# Editing an antibody Fv against a Klebsiella dehydrogenase

The target is a Klebsiella pneumoniae dehydrogenase related to short-chain alcohol dehydrogenases, or possibly one domain of it: MTGVDILVNNAGIYGPQDFYATDDATWDNYWQTNVMSGVRLSRGLLPAMVSKGWGRVVFISSESARNIPADMIHYGVTKTAQLSLARGLAKYVAGSGVTVNSVLPGPTISDALPKC

The starting Fv, numbered sequentially along each chain: VH: EVQLQESGPSLVKPSQTLSLTCSVTGDSDTGSSSSWIRKFPGNKLEYMGYIIDIRKTYYHPSLKSRISITRDTSKNQYYLQLNSVTTEDTATYYCARNTMKYWGQGTSVTVSS VL: DIVLTQSPATLSVTPGDSVSLSCRASQSVKKYLHWYQQKSHESPRLLIKYTSRSISGIPSRFSGSGSGTDFTLSINSVETEDFGMYFCQQLYEGPWTFGGGTKLEIK

In silico complex, binder last:
């Protein structure tokens, strides 16, 4: 009875940096920290949740996953990747009693952008 | 065009909290970083910090214990709070977006008894 | 903190002159250096980003060069509208710091 029942993936780094100034090492660092952390934790913990028939996995993403900021594209890309990861895992474990969801912190709902 | 406007008090007493609002219009890149910068008497500029999203912030280390930057995306506004001000916080305060591509007009704040 | 030293503190010129403004960093900031103009009673205006990259709407007479610790803003044929303060800023390492400024004034 001692397994993890709820996983909240909320690790990440962020910061503005121009697209042309963002080197490959920075791209890799953001990928490892923001995306692979959730991959590793989910890979490690999902089997026990599925075996129990109950669990909740939540990815804390960002408004930046949909409204990609021009001054930190590298960050926004990793936040969109988290949405894809959550959706893929949700489909993978469907019907097991385990759910996987994303939360995008922020009040934005059905709004159109003022200039789009 | 993107326009930013600071608003808030022009005079604050020592030990009080300075609260400023930045109102943003015309910005199609609402996800970009939102910053506060101040200019002291004598033309010295200091980068105070930024917010992205609702709660991902960076603060200048010397201000970290008393600064808060927050936003309300439904109003297209973001805010500066600076607690426990002293006369050394007297400055013109600017809001800026997209890594200082767009600047507000600036608002002059004097901290005095 | 990375200190940026701008020189000269004041530069007096006649319209039509070409000038160079210096920004020197206390340690390498690679190419992560911006230049700003601030005229009297106005907010700062971004002129050049990342050492030498142009900004839409900025006259082509403004250009930037340098790397590491030594950076230059060049103004080819100064116009009367160019007088004011010029600041550099490094964005390599937090806290992001500004130089003390150079005042460009009419001779």
């Amino acid at each position: 009875m001692t397994g993890v029942d709820i996983l909240v993936n909320n690790a990440g780094i962020y910061g503005p940096q121009d697209f042309y100034a963002t080197d490959d090492a920075t791209w890799d660092n953001y990928w490892q920290t923001n995306v692979m952390s959730g991959v590793r934790l989910s890979r490690g913990l999902l089997p026990a949740m599925v075996s129990k028939g109950w669990g909740r996995v939540v990815f804390i993403s960002s408004e930046s996953a949909r409204n990609i900021p021009a001054d930190m594209i590298h960050y926004g890309v990793t936040k969109t990747a988290q949405l894809s990861l959550a959706r893929g895992l949700a489909k993978y474990v469907a019907g097991s009693g385990v759910t996987v969801n994303s939360v995008l912190p922020g009040p934005t709902i059905s709004d159109a952008l003022p200039k789009c | 065009e993107v326009q930013l406007q600071e608003s808030g008090p022009s005079l604050v007493k020592p030990s009080q909290t300075l609260s400023l609002t930045c109102s943003v219009t015309g910005d199609s890149d609402t996800g970009s970083s939102s910053s506060w910068i101040r200019k002291f008497p004598g033309n010295k500029l200091e980068y105070m910090g930024y917010i992205i999203d609702i709660r991902k912030t960076y603060y200048h280390p010397s201000l970290k214990s008393r600064i808060s930057i927050t936003r309300d995306t439904s109003k297209n506004q973001y805010y500066l709070q600076l607690n426990s001000v002293t006369t050394e916080d007297t400055a013109t305060y600017y809001c800026a977006r997209n890594t200082m591509k767009y600047w507000g007009q600036g608002t002059s704040v004097t901290v005095s008894s | 903190d990375i200190v940026l030293t701008q020189s000269p503190a004041t530069l007096s010129v006649t319209p039509g002159d070409s000038v160079s403004l210096s920004c020197r960093a206390s340690q390498s900031v690679k190419k992560y250096l911006h230049w700003y103009q601030q005229k009297s009673h106005e907010s700062p205006r971004l002129l050049i980003k990342y050492t030498s990259r142009s900004i839409s709407g900025i006259p082509s007479r403004f250009s930037g060069s340098g790397s590491g610790t030594d950076f230059t803003l060049s103004i080819n044929s100064v116009e009367t509208e160019d007088f004011g303060m010029y600041f550099c800023q490094q964005l390599y390492e937090g806290p992001w710091t500004f130089g003390g400024g150079t005042k460009l004034e009419i001779k």

All structures and effects on binding described here are computed rather than measured.

## The CDR loops, from target Pro16 to Pro107

Round 1 combines heavy G31N with light Y32K and Y50H: a predicted affinity gain, and the new running best. Where glycine only grazed the target, heavy Asn31 hydrogen-bonds to target Ser64 and the Asn67 backbone. The light edits give up hydrogen bonds to the backbones of target Ala21 and Asp18. The new amide plausibly outweighs those losses, though no edit is tested alone.

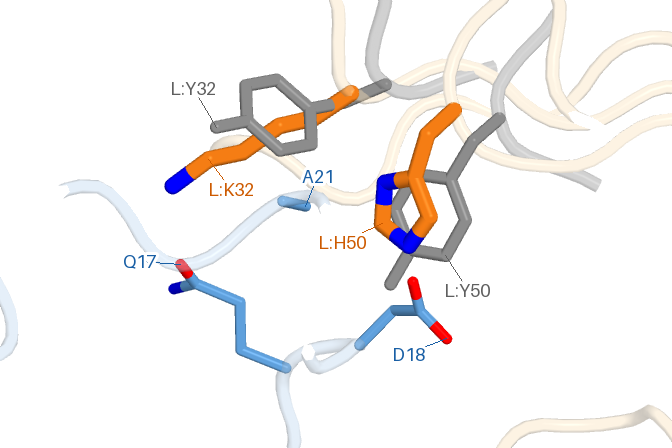
Light Y50H and Y32K, with old side chains gray, new ones orange, and target Gln17, Asp18 and Ala21 blue. Here and below, any dashes link polar atoms that lie close in one sampled model; the description keeps to bonds found in a majority of the models.

Introduced in round 2, heavy S33D and I54A severely compromise predicted affinity. Heavy Ser33 had hydrogen-bonded to target Asp71, and heavy Ile54 had covered target Pro105 through Pro107. The variant cannot be placed reliably, so repulsion between the aspartates and lost nonpolar cover are only inferences.

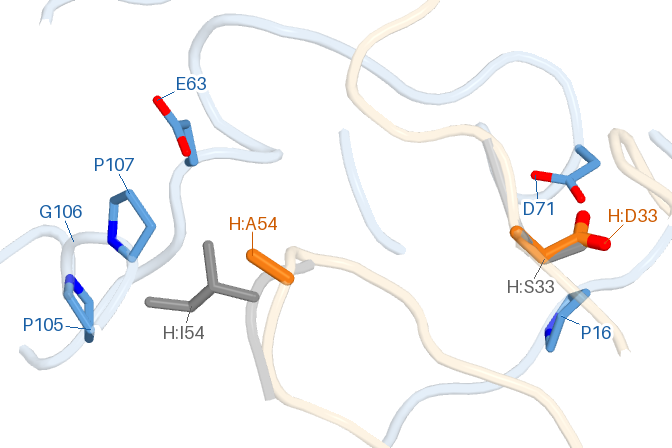
Heavy I54A and S33D, laid onto the earlier pose, with target Pro16, Asp71 and Pro105 through Pro107.

If heavy I54M and T99L and light I55L are made, as in round 3, binding is predicted to be better, and all are carried forward. Heavy Leu99 loses threonine's side-chain hydrogen bond to target Asp71 but keeps the backbone one, and lies against target Pro16, Gln17, Asp18 and Asp71. Burying that surface may be worth more than a hydroxyl. Heavy Met54 rests only on target Pro107, and light residue 55 makes no lasting contact either way.

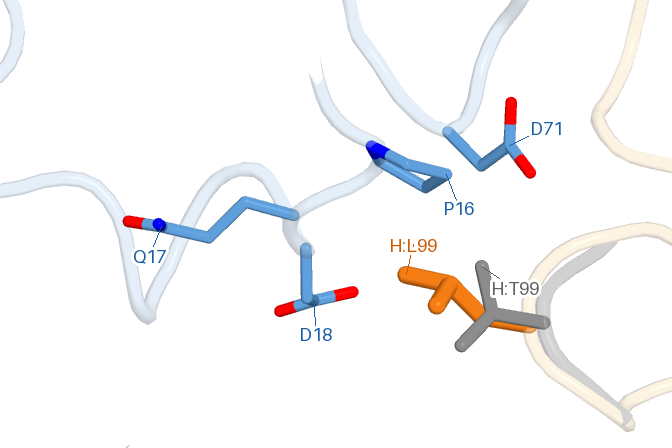
Heavy T99L with target Pro16, Gln17, Asp18 and Asp71.

## CDR-H2 beside target Tyr14 and Met72

Round 4 brings heavy I52Y and L99N with light R53E: a large predicted affinity loss. Heavy Ile52 had sat against target Tyr14 and Met72, and light Arg53 against target Tyr20. No dependable pose emerges, but tyrosine may be too bulky here, and asparagine may replace leucine's nonpolar surface poorly.

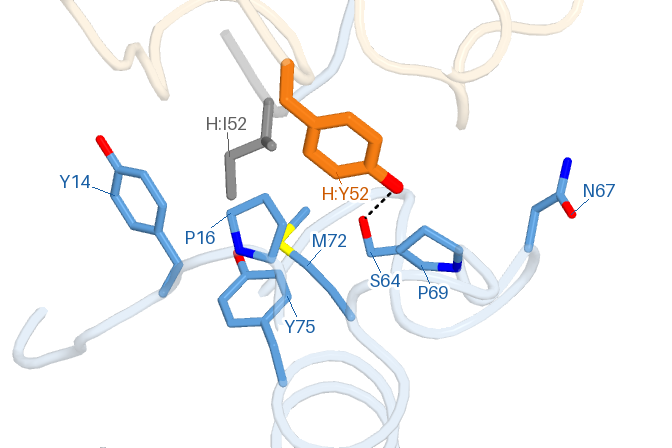
Heavy I52Y with target Tyr14, Pro16, Met72 and Tyr75.

In round 5, heavy Y50K and M54F with light K30Q leave modelled affinity badly weakened. Heavy Lys50 still meets target Pro16 but loses the tyrosine's contact with target Tyr14, and the backbone hydrogen bond from heavy Thr57 to that residue goes too. Heavy Phe54 adds contact with target Gly106, while light residue 30 loses a marginal touch on target Asp23. Loosening around target Tyr14 is a plausible cause.

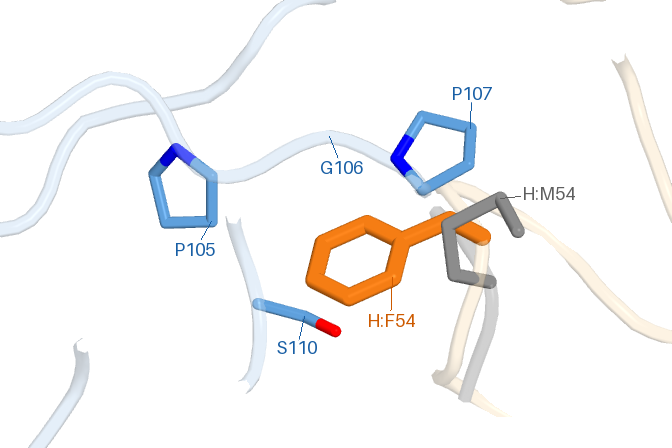
Heavy M54F with target Pro105, Gly106 and Pro107.

With heavy I52M and light K49L and W96Y in round 6, binding is expected to be poorer. Heavy Met52 reaches further, adding target Gly15 and Tyr75, but light Leu49 cannot keep lysine's salt bridge to target Asp18, and light Tyr96 loses a faint contact with target Pro16. Heavy Lys101 picks up a bridge to the same aspartate, so the contacts give no clean explanation.

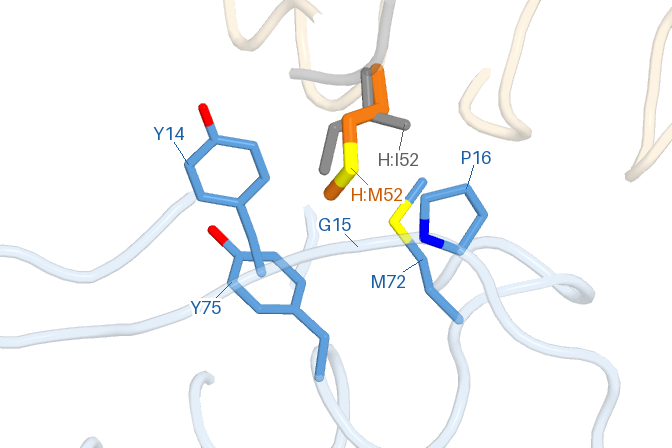
Heavy I52M with target Tyr14, Gly15, Met72 and Tyr75.

Round 7 pairs heavy I52V and N98K: a computed gain in affinity, making this the running best. The smaller valine keeps target Tyr14 and Met72 and adds Pro16, while heavy residue 98 only brushes target Asp71 before and after. Heavy Ser28 and Ser32 gain hydrogen bonds to target Asn67 and Ala70 respectively, suggesting that CDR-H1 settles more closely.

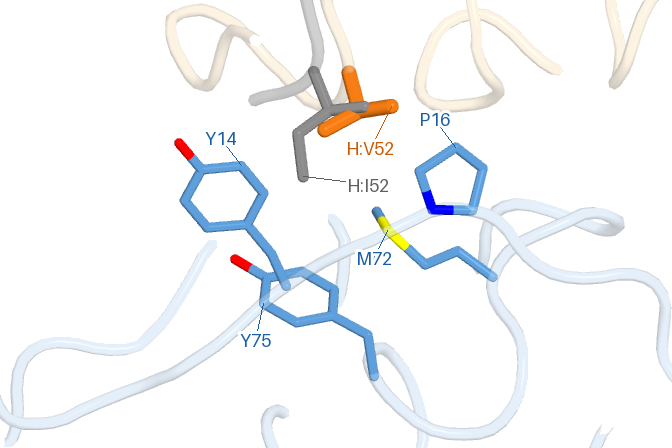
Heavy I52V with target Tyr14, Pro16 and Met72.

## The light-chain edge and the heavy-chain center

Introduced in round 8, light R53Q, E93K and G94E leave predicted affinity about the same, and are not kept. Glutamine leans on target Tyr20 as arginine did, so that contact seems not to need a charge. Light positions 93 and 94 have no persistent target contact in either form.

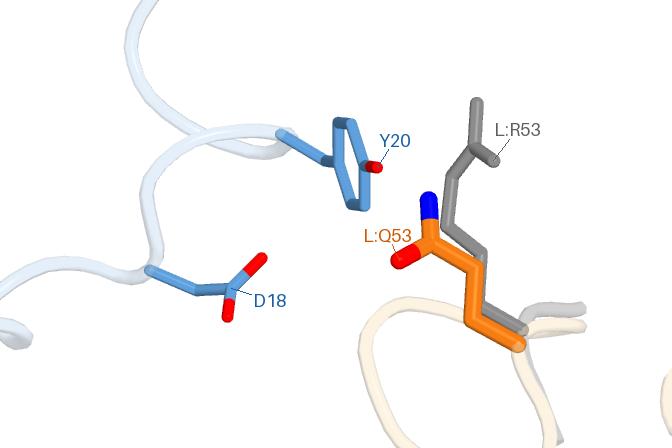
Light R53Q with target Asp18 and Tyr20.

If heavy N31G, R55D and L99T are made, as in round 9, modelled binding is poorer. The reversions remove asparagine's hydrogen bond to target Asn67 and leucine's cover of target Pro16 through Asp18, although threonine again bonds to target Asp71. Heavy Asp55 also drops arginine's hydrogen bond to the target Pro107 backbone. This agrees with rounds 1 and 3 without separating the causes.

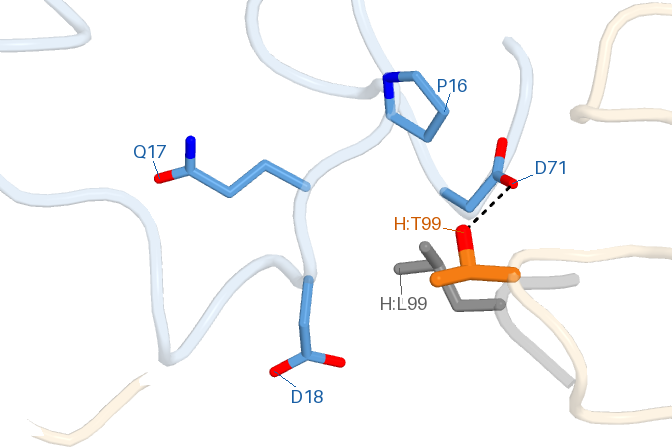
Heavy L99T with target Pro16, Gln17, Asp18 and Asp71.

Round 10 tries heavy K56P and light R53G: a steep predicted drop in affinity. Heavy Lys56 had lain along target Tyr14 and Tyr75, and proline keeps only the former. Light Gly53 leaves target Tyr20 uncovered. The Fv shifts and heavy Asp53 loses its hydrogen bond to target Tyr75, perhaps because proline constrains the CDR-H2 backbone.

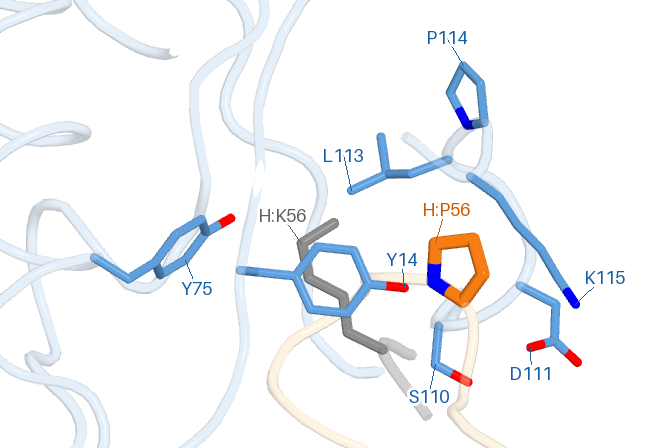
Heavy K56P with target Tyr14 and Tyr75.

## The loop from target Ser62 to Asp71 and its surroundings

In round 11, heavy S32R and L99M sharply reduce computed affinity. Heavy Ser32 had hydrogen-bonded to target Ala70 and Asp71; arginine merely rests against the aspartate, forming no salt bridge. Methionine loses target Gln17 and Asp18. The binder moves and heavy residues 28 through 30 lose their hydrogen bonds, as though arginine were too large to fit.

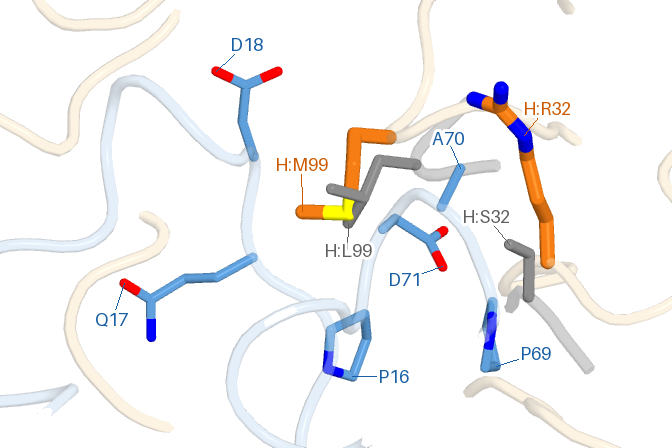
Heavy L99M and S32R with target Pro16, Gln17, Asp18, Ala70 and Asp71.

With heavy R55T and K56H and light H50Y in round 12, binding is expected to weaken. Heavy Thr55 loses the hydrogen bond to target Pro107, though heavy His56 gains one to target Tyr75. Light Tyr50 bonds to the backbone of target Asp18 instead of Tyr20. These trades look fairly even, so the cost may lie in CDR-H1, which sheds hydrogen bonds to target Asn67 and Asp71.

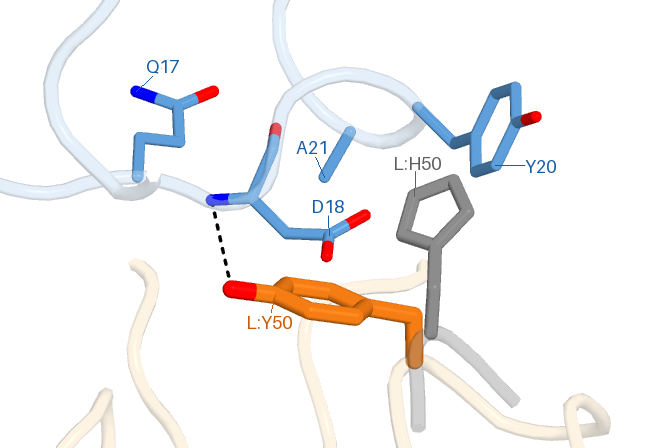
Light H50Y with target Asp18, Tyr20 and Ala21.

Round 13 makes heavy N31V and D53S: a predicted affinity loss. Valine touches target Asn67 and Pro69, but its side chain cannot hydrogen-bond. The heavy Asp53 carboxylate had engaged target Ser62, Ser64 and Tyr75, whereas the shorter serine reaches only Ser64. Neighboring CDR-H1 bonds also disappear, suggesting an interdependent polar network.

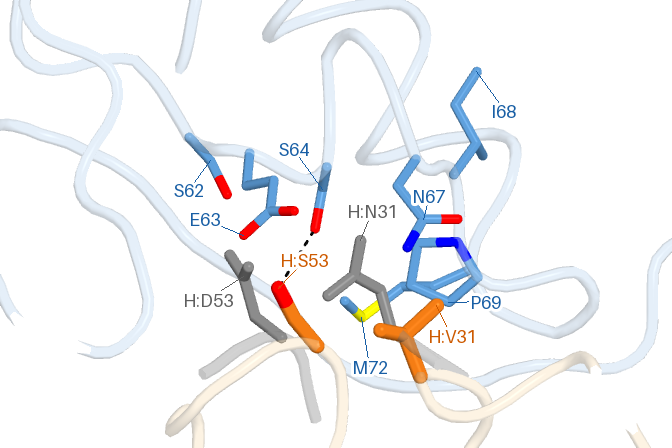
Heavy D53S and N31V with target Ser62, Ser64, Asn67 and Pro69.

Introduced in round 14, heavy S32Q and D53Q with light K32D greatly compromise modelled affinity. Heavy Gln32 only skims target Ala70 and Asp71. Heavy Gln53 keeps target Ser64 but exchanges Ser62 and Tyr75 for the Asn67 backbone, and light Asp32 holds target Gln17 while losing Ala21. Polarity alone seems insufficient when side-chain length or charge changes.

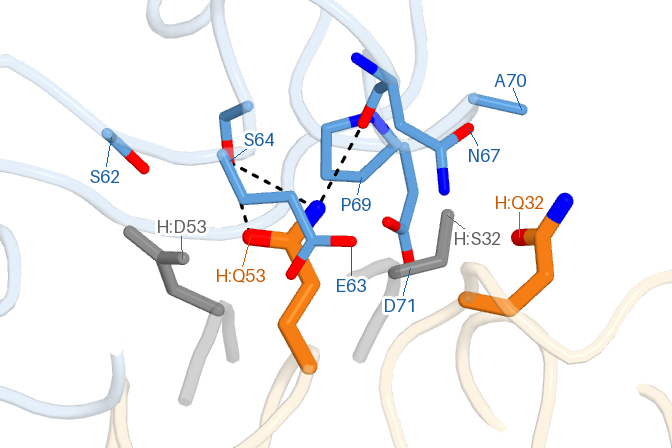
Heavy D53Q and S32Q with target Ser62, Ser64, Asn67, Ala70 and Asp71.

If heavy D29Q, Y50T and V52F are made, as in round 15, binding is predicted to be far poorer. Heavy Asp29 had bonded to the target Ala70 backbone, and heavy Tyr50 and Val52 had both met target Pro16. The new placement is too uncertain to read, though crowding by a ring at heavy position 52 would echo round 4.

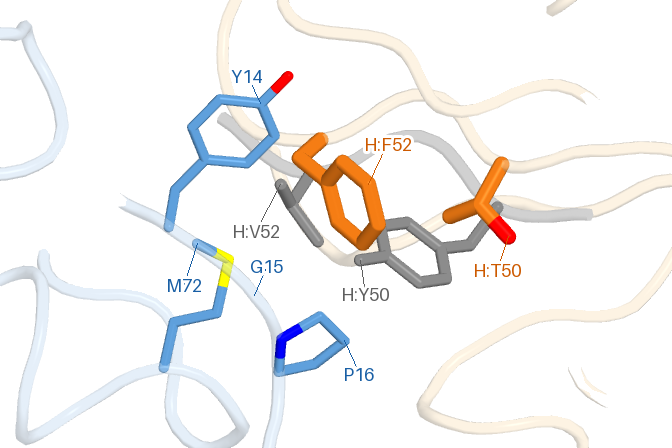
Heavy V52F and Y50T with target Tyr14, Pro16 and Met72.

## The whole interface

The overall best is the round 7 design, carrying heavy G31N, I52V, I54M, N98K and T99L with light Y32K, Y50H and I55L. It is predicted to bind far better than the start, with moderate confidence in the modelled interface.

Its sequence: VH: EVQLQESGPSLVKPSQTLSLTCSVTGDSDTNSSSSWIRKFPGNKLEYMGYIVDMRKTYYHPSLKSRISITRDTSKNQYYLQLNSVTTEDTATYYCARKLMKYWGQGTSVTVSS VL: DIVLTQSPATLSVTPGDSVSLSCRASQSVKKKLHWYQQKSHESPRLLIKHTSRSLSGIPSRFSGSGSGTDFTLSINSVETEDFGMYFCQQLYEGPWTFGGGTKLEIK

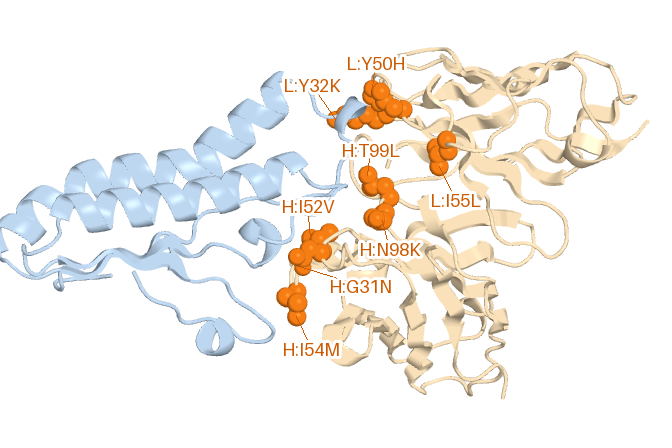
The final complex, with the target pale blue, the binder pale orange and side chains that differ from the start as orange spheres.

Because edits always came in groups, preferences at single positions are inferred. Along target Asn67 through Asp71, the predictions favor short polar side chains at heavy positions 29 through 33, notably Asn31, Ser32 and Ser33. They also favor aspartate at heavy 53, facing the hydroxyls of target Ser62, Ser64 and Tyr75.

Around target Tyr14 and Pro16, they favor tyrosine at heavy 50, a small branched residue at heavy 52, lysine at heavy 56 and leucine at heavy 99. Heavy Met54 and Arg55 hold target Pro107, while light Lys49 pairs with target Asp18 and light His50 covers target Tyr20 and Ala21. Light positions 93 and 94 appear tolerant, and light 53 accepts glutamine.

The predictions disfavor aromatic rings at heavy 52, long side chains at heavy 32, proline at heavy 56, and an acid at heavy 33 facing target Asp71.